Interviewer: Which surface of the target does this binder cover?

Designer: A largely helical face of a TetR family regulator's C-terminal domain, from Actinomycetes, with a greasy center and polar edges. The structures and binding verdicts here are all computed, and none is measured.

Interviewer: The target sequence is: MLGEGPCQGLPDGRVRGQDPIGHVQAARHYAERYRNLRQFYEAVFSALAERGELTSPIEPAALATMTIALINGLQQQWLFDRDSVNVEGAIRTFLLSIIPGLAA

The starting nanobody, numbered sequentially, is: QVKLEESGGGLVQAGGSLRLSCAASGRIDLGVVAGWFRQTPGKERELVAAILSDGGVPHYADSVKGRFTISRDNAKSTVYLQMNSLKPEDTAVYYCAAAPFGSALAYWGPGTQVTVSS

In silico complex, binder last:
């Protein structure tokens, strides 16, 4: 589970202070992490749009949400068919289609 | 495991400069986006600067434009934040973050304190 991977960069235990309500704290921590990831992608898309280097007319905030949704959806498919889904390749292809300069 | 670790924080007088570094170790992946967030007590983290891999297209928060410069060295898997003309308002814990391809979650460093005295 790439979005939920137990060993892969999760801030394990750092933000969990209350074990009896860990499920509520975990949901809050996931929401916070997705917001930060959206901020990353939105910042990049905004900068590219300002420089005329983005080939998509979609607003940067919407592109960021769409990119995260694409990542999550590909990871879900990969969980059920690991040999047929290339998550990184698909995301790279998508990003290259809207950021031609990334190929450099 | 990928680990991010910041360095270069400290105490500096207003108008001074600091350079933060963030190195990735283990299975390296600074990925698509690497950047810096900061957090002051009582506030949520805010994005300071972000930079795309290989594309070199930096983004800055309005409050730091013209004063801060983000860069990355892919050979060293390191991202830098050069902070010039520092103000007391820049006082915060600065966090390095990276969002690799194929992951919906960002990796975070433990943070480094920057304190700007007037």
């Amino acid at each position: 589970m790439l979005g939920e991977g137990p060993c892969q960069g999760l801030p394990d235990g750092r933000v969990r202070g209350q074990d009896p309500i860990g499920h509520v704290q975990a949901a809050r921590h996931y929401a916070e992490r997705y917001r930060n990831l959206r901020q990353f992608y939105e910042a990049v898309f905004s900068a590219l749009a300002e420089r005329g280097e983005l080939t998509s007319p979609i607003e940067p905030a919407a592109l960021a949400t769409m990119t995260i949704a694409l990542i999550n959806g590909l990871q879900q498919q990969w969980l059920f068919d690991r040999d047929s889904v290339n998550v990184e390749g698909a995301i790279r292809t998508f990003l290259l289609s809207i950021i031609p300069g990334l190929a450099a | 495991q990928v680990k991010l670790e910041e360095s270069g924080g400290g105490l500096v007088q207003a108008g001074g400069s600091l350079r933060l570094s963030c190195a990735a170790s283990g299975r390296i992946d600074l990925g698509v986006v690497a950047g810096w967030f900061r957090q002051t007590p009582g506030k949520e983290r805010e994005l300071v600067a972000a930079i795309l891999s290989d594309g070199g297209v930096p983004h800055y928060a309005d409050s730091v434009k013209g004063r801060f410069t983000i860069s990355r060295d892919n050979a060293k898997s390191t991202v830098y934040l050069q902070m010039n003309s520092l103000k007391p308002e820049d006082t915060a814990v600065y966090y390095c973050a990276a969002a690799p391809f194929g992951s919906a979650l960002a990796y975070w460093g433990p943070g480094t304190q920057v304190t700007v005295s007037s």

How do they meet?

Designer: Binder V33, F37, L47, A50, A97 and A99 surround target F40. CDR2 lies along target A43 to R51, CDR3 reaches target I91, R92 and L95, and framework E44 forms a salt bridge with target R35.

Interviewer: Should L52I/A98Y go into affinity maturation?

Designer: It's optional; predicted binding seems unaffected. In CDR2, isoleucine trades leucine's contact with target V44 for target L102, one greasy partner for another. CDR3 position 98 only grazes target F40 either way. The parent sequence stays.

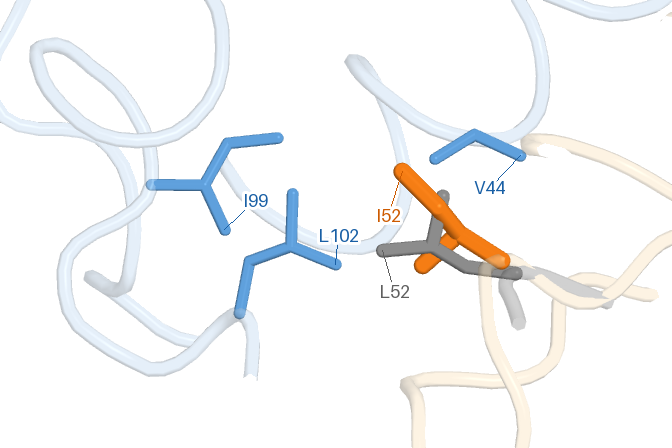
L52I near target V44, I99 and L102, with old side chains gray, new ones orange and target residues blue. Each close-up shows one of several predicted models, with close polar atoms joined by dashes; only those that persist from model to model count as bonds in the text.

Interviewer: Is G35S/L52H harmful or helpful?

Designer: Harmful, apparently: the model cannot place this mutant reliably. Binder G35, in CDR1, lies beside target F40, and binder L52 rests against target V44. Adding polar groups to this oily patch may be costly, but the two effects can't be separated.

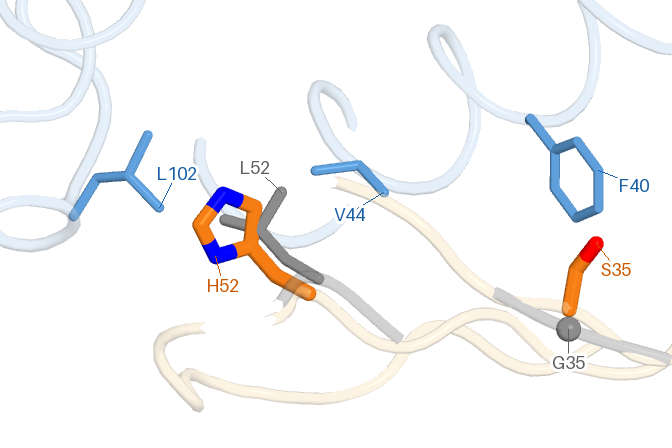
L52H and G35S overlaid on the parent's pose, with target F40, V44 and L102.

Interviewer: Does P58W/A99M/Y107L damage the interface?

Designer: Yes, predicted binding suffers, and no trustworthy pose emerges. In the parent sequence, P58 skims target A47 and R51, A99 touches target F40, and Y107 has no stable partner. Tryptophan might crowd the helix, though any of these mutations could contribute.

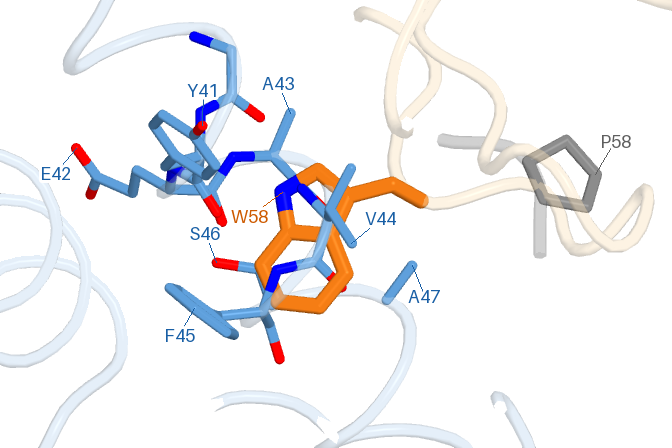
P58W overlaid on the parent's pose, with target F40 through A47.

Interviewer: Is G35R/L52W better, worse or a tie?

Designer: Worse in the prediction, with no dependable binding mode. Arginine brings length and charge beside target F40, while tryptophan needs more room than leucine near target V44. Crowding is plausible, but unproven.

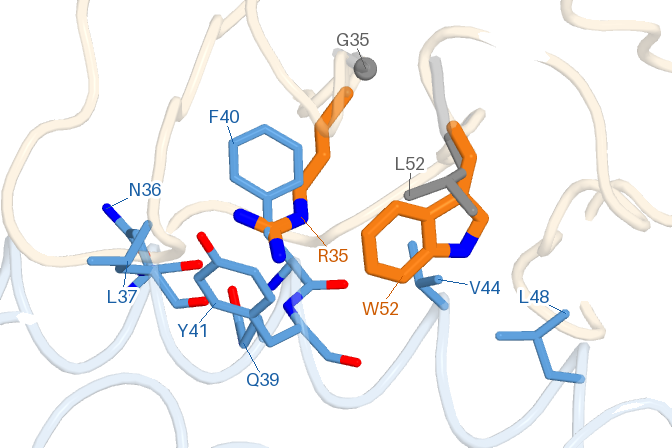
L52W and G35R overlaid on the parent's pose, around target F40, V44 and L48.

Interviewer: How does P58L/G102L/Y107F affect affinity?

Designer: There's no discernible effect on computed affinity. The pose shifts, and binder L58 now nestles against target V44 and L48, its backbone hydrogen-bonding to target R51. Binder 102 keeps its backbone bond to target Q75, and 107 stays unengaged. However, the salt bridge to target R35 and some contact with target N36 and F40 disappear, perhaps cancelling the gains. The parent sequence is unchanged.

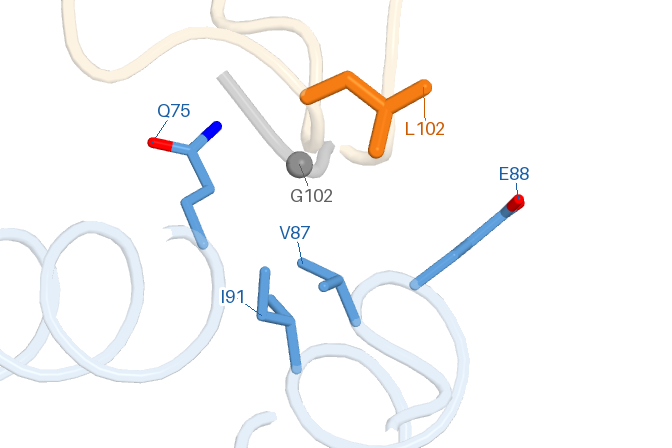
G102L with target Q75, V87, E88 and I91.

Interviewer: Is V33A/A99L/G102L worth carrying forward?

Designer: Yes; it seems to boost predicted binding, and becomes the parent sequence. Binder 33, in CDR1, gives up target Y41 and V44 but keeps F40, while binder L99 extends from target F40 to Y41. Binder L102 swaps the backbone bond to target Q75 for contact with target E88. Shrinking one side chain may let another cover the aromatic rings better, although no mutation is tested alone.

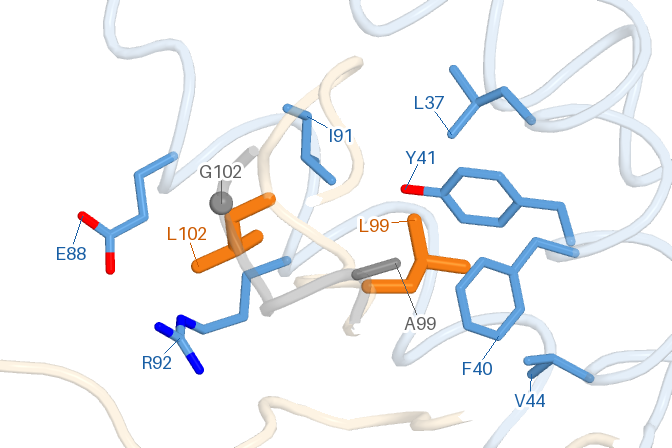
G102L and A99L, with the old binder overlaid on the new pose, near target F40, Y41 and E88.

Interviewer: Does L99F/A104T help or harm?

Designer: Neither, the model suggests. Binder F99 keeps target F40 but exchanges Y41 for L37. Binder T104, in CDR3, adds target L37 to alanine's contact with target I71, while binder A97 loses target F40. It looks like an even trade, and the parent sequence stays.

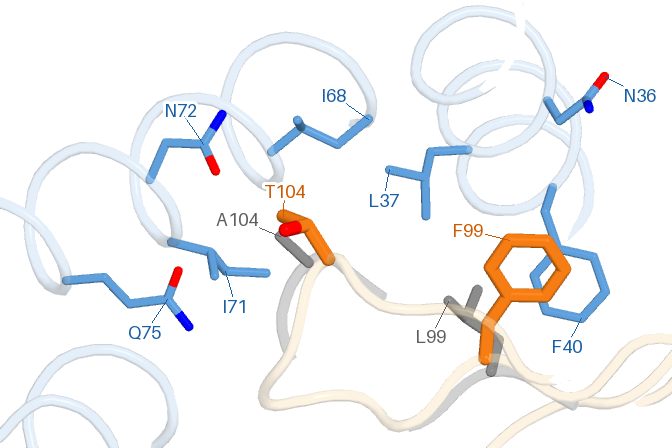
A104T and L99F with target L37, F40 and I71.

Interviewer: Can you tell me whether D54W/L99F hurts the interface?

Designer: Yes, binding is expected to suffer. Binder D54, in CDR2, pairs with target R51, despite sitting near the like-charged target E53. Tryptophan instead leans against target L48, I99 and L102, and the pose moves. Binder F99 makes the same contacts as in the previous tie, so suspicion falls on the tryptophan, despite its extra hydrophobic contact.

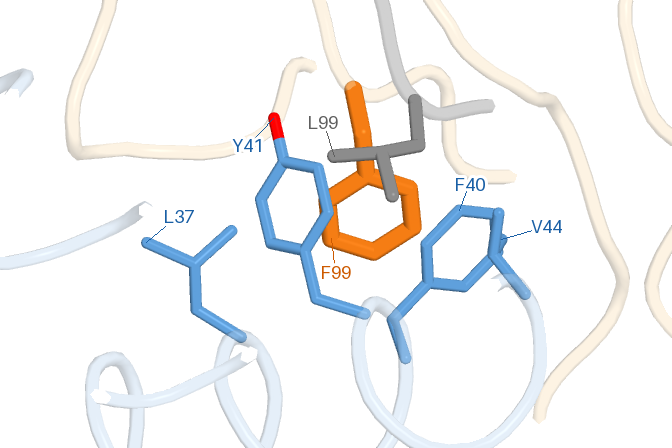
L99F with target L37, F40, Y41 and V44.

Interviewer: How would you tag A33V/A97H?

Designer: As far worse in the prediction, with no credible pose. Both binder alanines touch target F40. Valine was workable at 33 in the starting design, but it now accompanies the larger L99, and histidine adds polar bulk at 97. The space around the ring is probably overfilled.

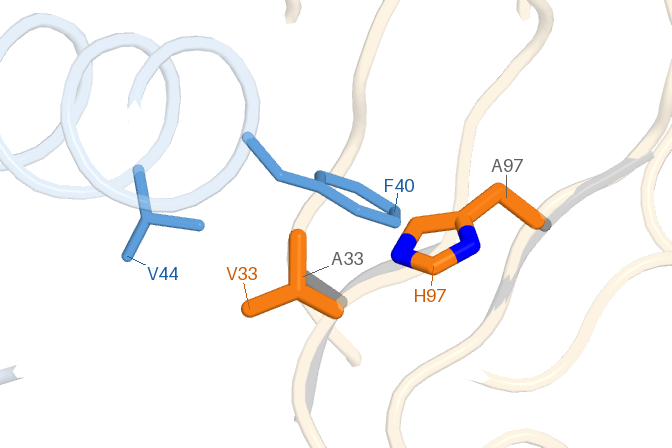
A33V and A97H overlaid on the parent's pose, with target F40 and V44.

Interviewer: Evaluate the effect of G35Q/F101Y on affinity.

Designer: Predicted affinity drops sharply, and the model settles on no convincing complex. Glutamine again puts a side chain where binder G35 borders target F40. Tyrosine adds a hydroxyl where binder F101 meets the nonpolar target L95. Either could be responsible.

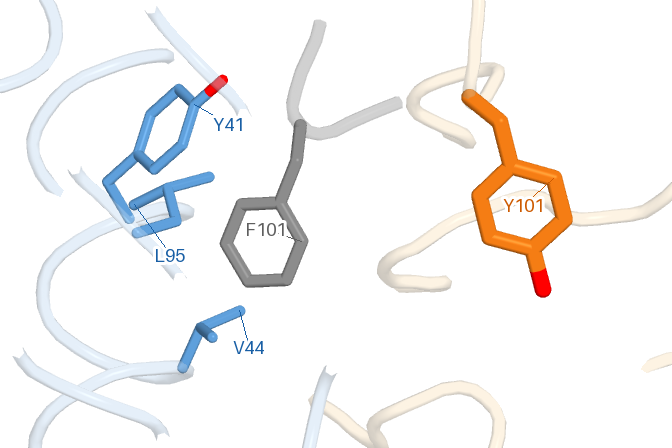
F101Y overlaid on the parent's pose, with target Y41, V44 and L95.

Interviewer: Should V57A/L105N advance?

Designer: Yes; modelled binding improves, so this is the new parent sequence. Alanine at binder 57 still touches target R51. In CDR3, L105 only brushed target L37, whereas asparagine hydrogen-bonds to target R33, a sensible pairing at a polar edge. Binder L52 also gains target A47, and binder A106 gains target F40, so the benefit may partly reflect a closer overall fit.

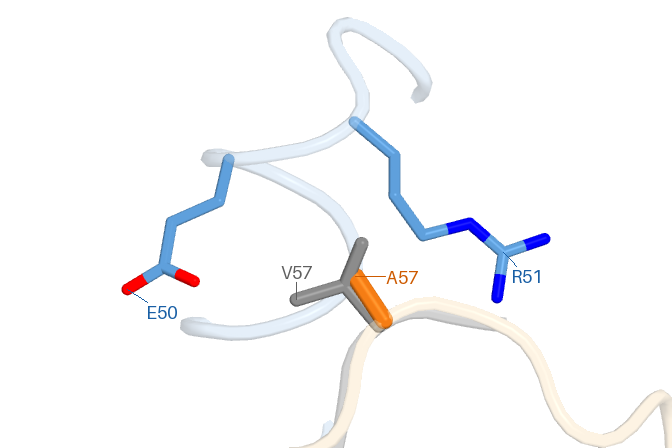
V57A with target E50 and R51.

Interviewer: Would A50Y/G56I be helpful or harmful?

Designer: Very harmful, by the prediction, which yields no reliable pose. In CDR2, A50 lightly touches target F40 and A43, and G56 skirts target R51. Slight contact needn't mean spare room: tyrosine may collide with the helix, and isoleucine may strain a turn that suits glycine.

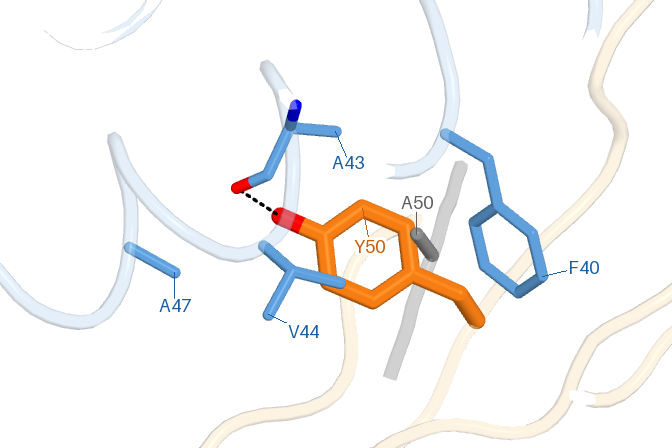
A50Y with target F40, A43, V44 and A47.

Interviewer: Does the interface suffer with G35I/G56W?

Designer: Yes, predicted binding suffers badly, and the placement is again uncertain. Bulky residues replace the binder glycines beside target F40 and R51. Polar, charged and now hydrophobic replacements at 35 have all appeared in weaker mutants. That suggests a size limit, although each came with another mutation.

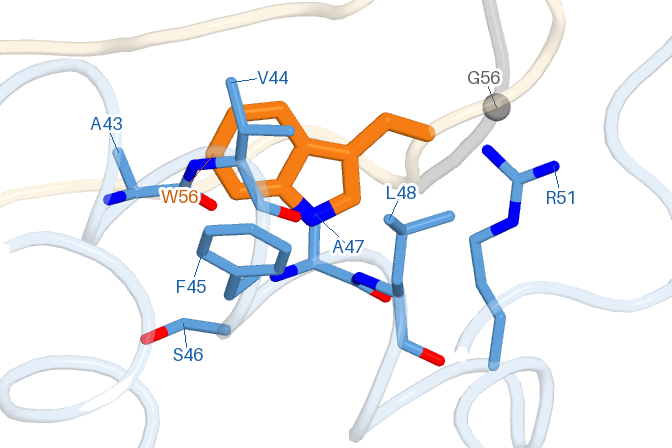
G56W overlaid on the parent's pose, with target A43 through L48 and R51.

Interviewer: Better, worse or tie for L52D/L99F/L102Y?

Designer: Far worse, as modelled. Binder L52 lies snugly against target V44, A47 and L48, whereas aspartate hardly reaches V44 and L48 and brings charge to a greasy patch. Binder Y102 keeps target E88 but loses I91. Binder F99 again trades target Y41 for L37, and binder A97 and A106 both leave target F40. A new backbone bond from binder G56 to target R51 apparently can't offset the lost packing.

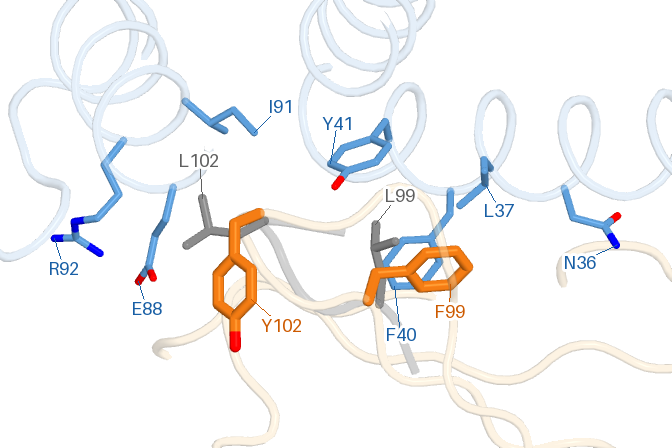
L102Y and L99F with target L37, F40, Y41, E88 and I91.

Interviewer: What does A34V/P58T do to affinity?

Designer: Computed affinity increases, and the mutant becomes the parent sequence. The mutated residues themselves explain little: binder 34 still only grazes target F40, and T58 just reaches target A47 and E50, where proline had no lasting contact. But binder L47, A57 and H59 gain target A43, A47 and S46 respectively, so CDR2 may sit better along the helix. Binder A104 loses target I71, and binder D54 loses its salt bridge to target R51, which therefore seems dispensable.

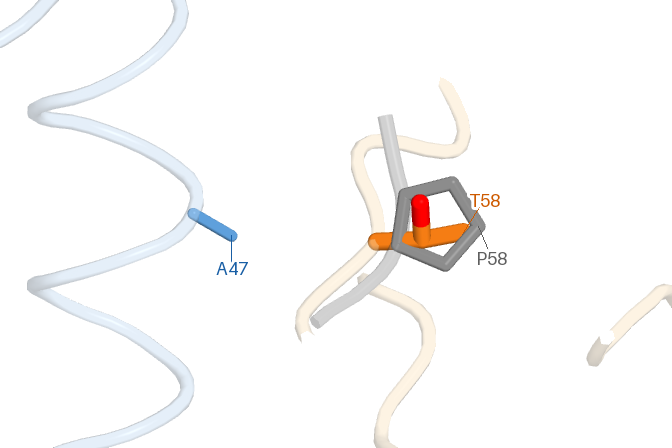
P58T with target A47.

Interviewer: Does V34M/A106M belong in the maturation round?

Designer: It's optional; expected binding is about the same. Binder 34 remains marginal to target F40. Methionine at 106 spreads from target F40 to N36 and L37, and binder A50 gains target F40, but binder N105 loses its hydrogen bond to target R33. These changes may balance, and the parent sequence stays.

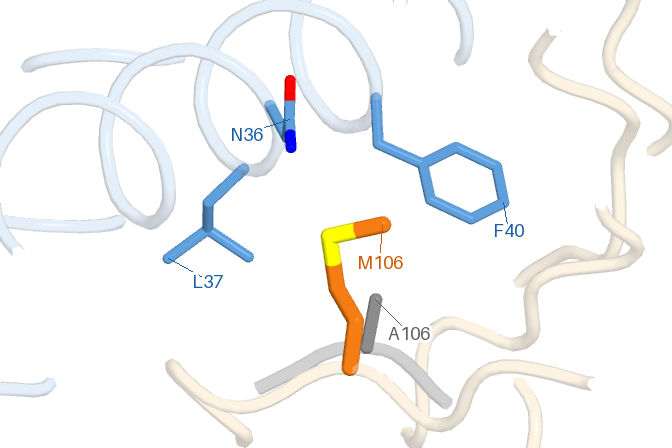
A106M with target N36, L37 and F40.

Interviewer: Is G55S/F101L/A104G a help or a hindrance?

Designer: A help, the prediction says, making it the new parent sequence. Binder 101 moves from target R92 and L95 to target Y41 and V44. Its backbone hydrogen-bonds to target Y41, as does that of binder G104, where alanine made only glancing contacts. Binder L102 picks up target R92, and binder 55 keeps its backbone bond to target R51. Binder S103 and N105 lose their bonds to target Y41 and R33. Smaller residues plausibly let CDR3 close around the tyrosine, though no single mutation can take the credit.

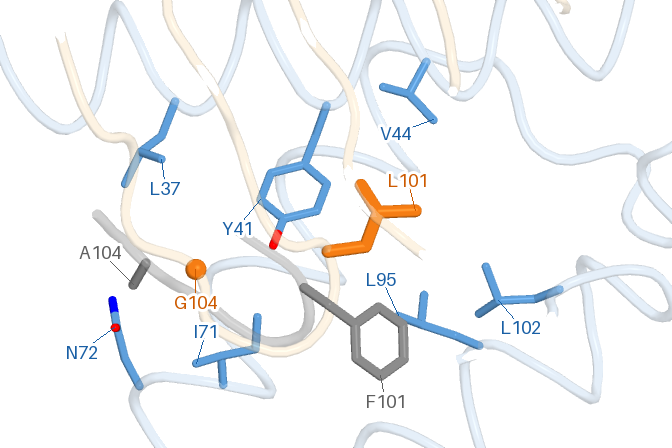
F101L and A104G with target Y41, V44 and L95.

Interviewer: Would A50V/L102V/G104S damage the interface?

Designer: Yes, binding likely suffers in the model. Binder V50 presses more fully against target F40 and A43, but the shorter V102 loses target R92, and S104 makes only faint contacts in place of glycine's bond to target Y41. Binder L101 also leaves target Y41, shifting toward R92, and binder S55 loses its bond to target R51. Undoing the arrangement around the tyrosine may outweigh the gains, which include a bond from binder D54 to the backbone of target A103.

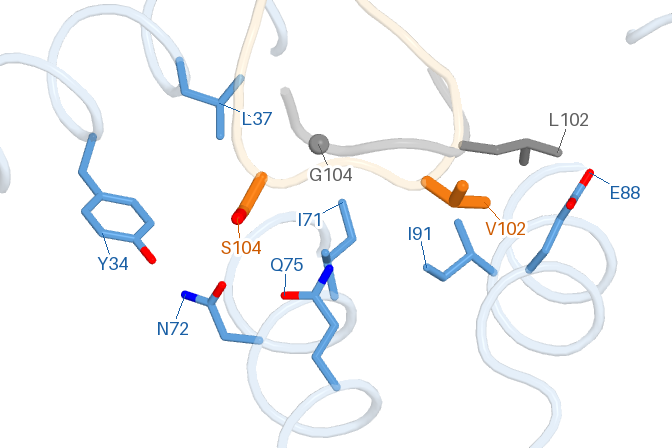
L102V and G104S with target I71, N72, Q75, E88 and I91.

Interviewer: Which design comes out best overall?

Designer: The one combining V33A/A99L/G102L, V57A/L105N, A34V/P58T and G55S/F101L/A104G. Its predicted binding is far better than the starting design's, and its modelled interface is confident.

Its sequence is: QVKLEESGGGLVQAGGSLRLSCAASGRIDLGVAVGWFRQTPGKERELVAAILSDSGATHYADSVKGRFTISRDNAKSTVYLQMNSLKPEDTAVYYCAALPLLSGNAYWGPGTQVTVSS

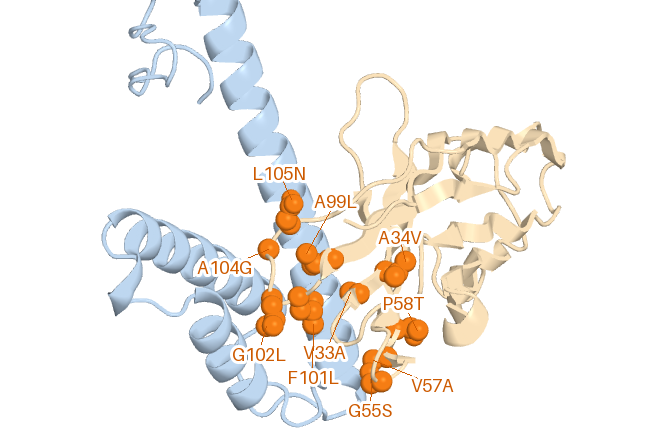
The final complex, with the target pale blue, the binder pale orange and side chains that differ from the start as orange spheres.

Interviewer: So what does this target want from a binder?

Designer: The predictions favor a close, nonpolar enclosure for target F40, combining small alanines at binder 33, 97 and 106 with F37, L47 and L99. For target Y41, they favor leucines at binder 99 and 101, plus backbone hydrogen bonds from L101 and G104. Leucine at binder 102 spans target E88, I91 and R92.

Along the helix, they favor an aliphatic residue at binder 52 near target L48, with A57 and H59 lying against target A47. At the polar edges, binder E44 pairs with target R35, while the backbones of binder R45 and L47 bond to target Q39, and that of S55 to target R51.

They disfavor enlarging binder G35, A50, G56 or A97, putting polar or bulky residues at 52, and placing tryptophan in CDR2. Since the mutations always come in groups, these are inferences, but the predictions generally reward a snug fit over added bulk.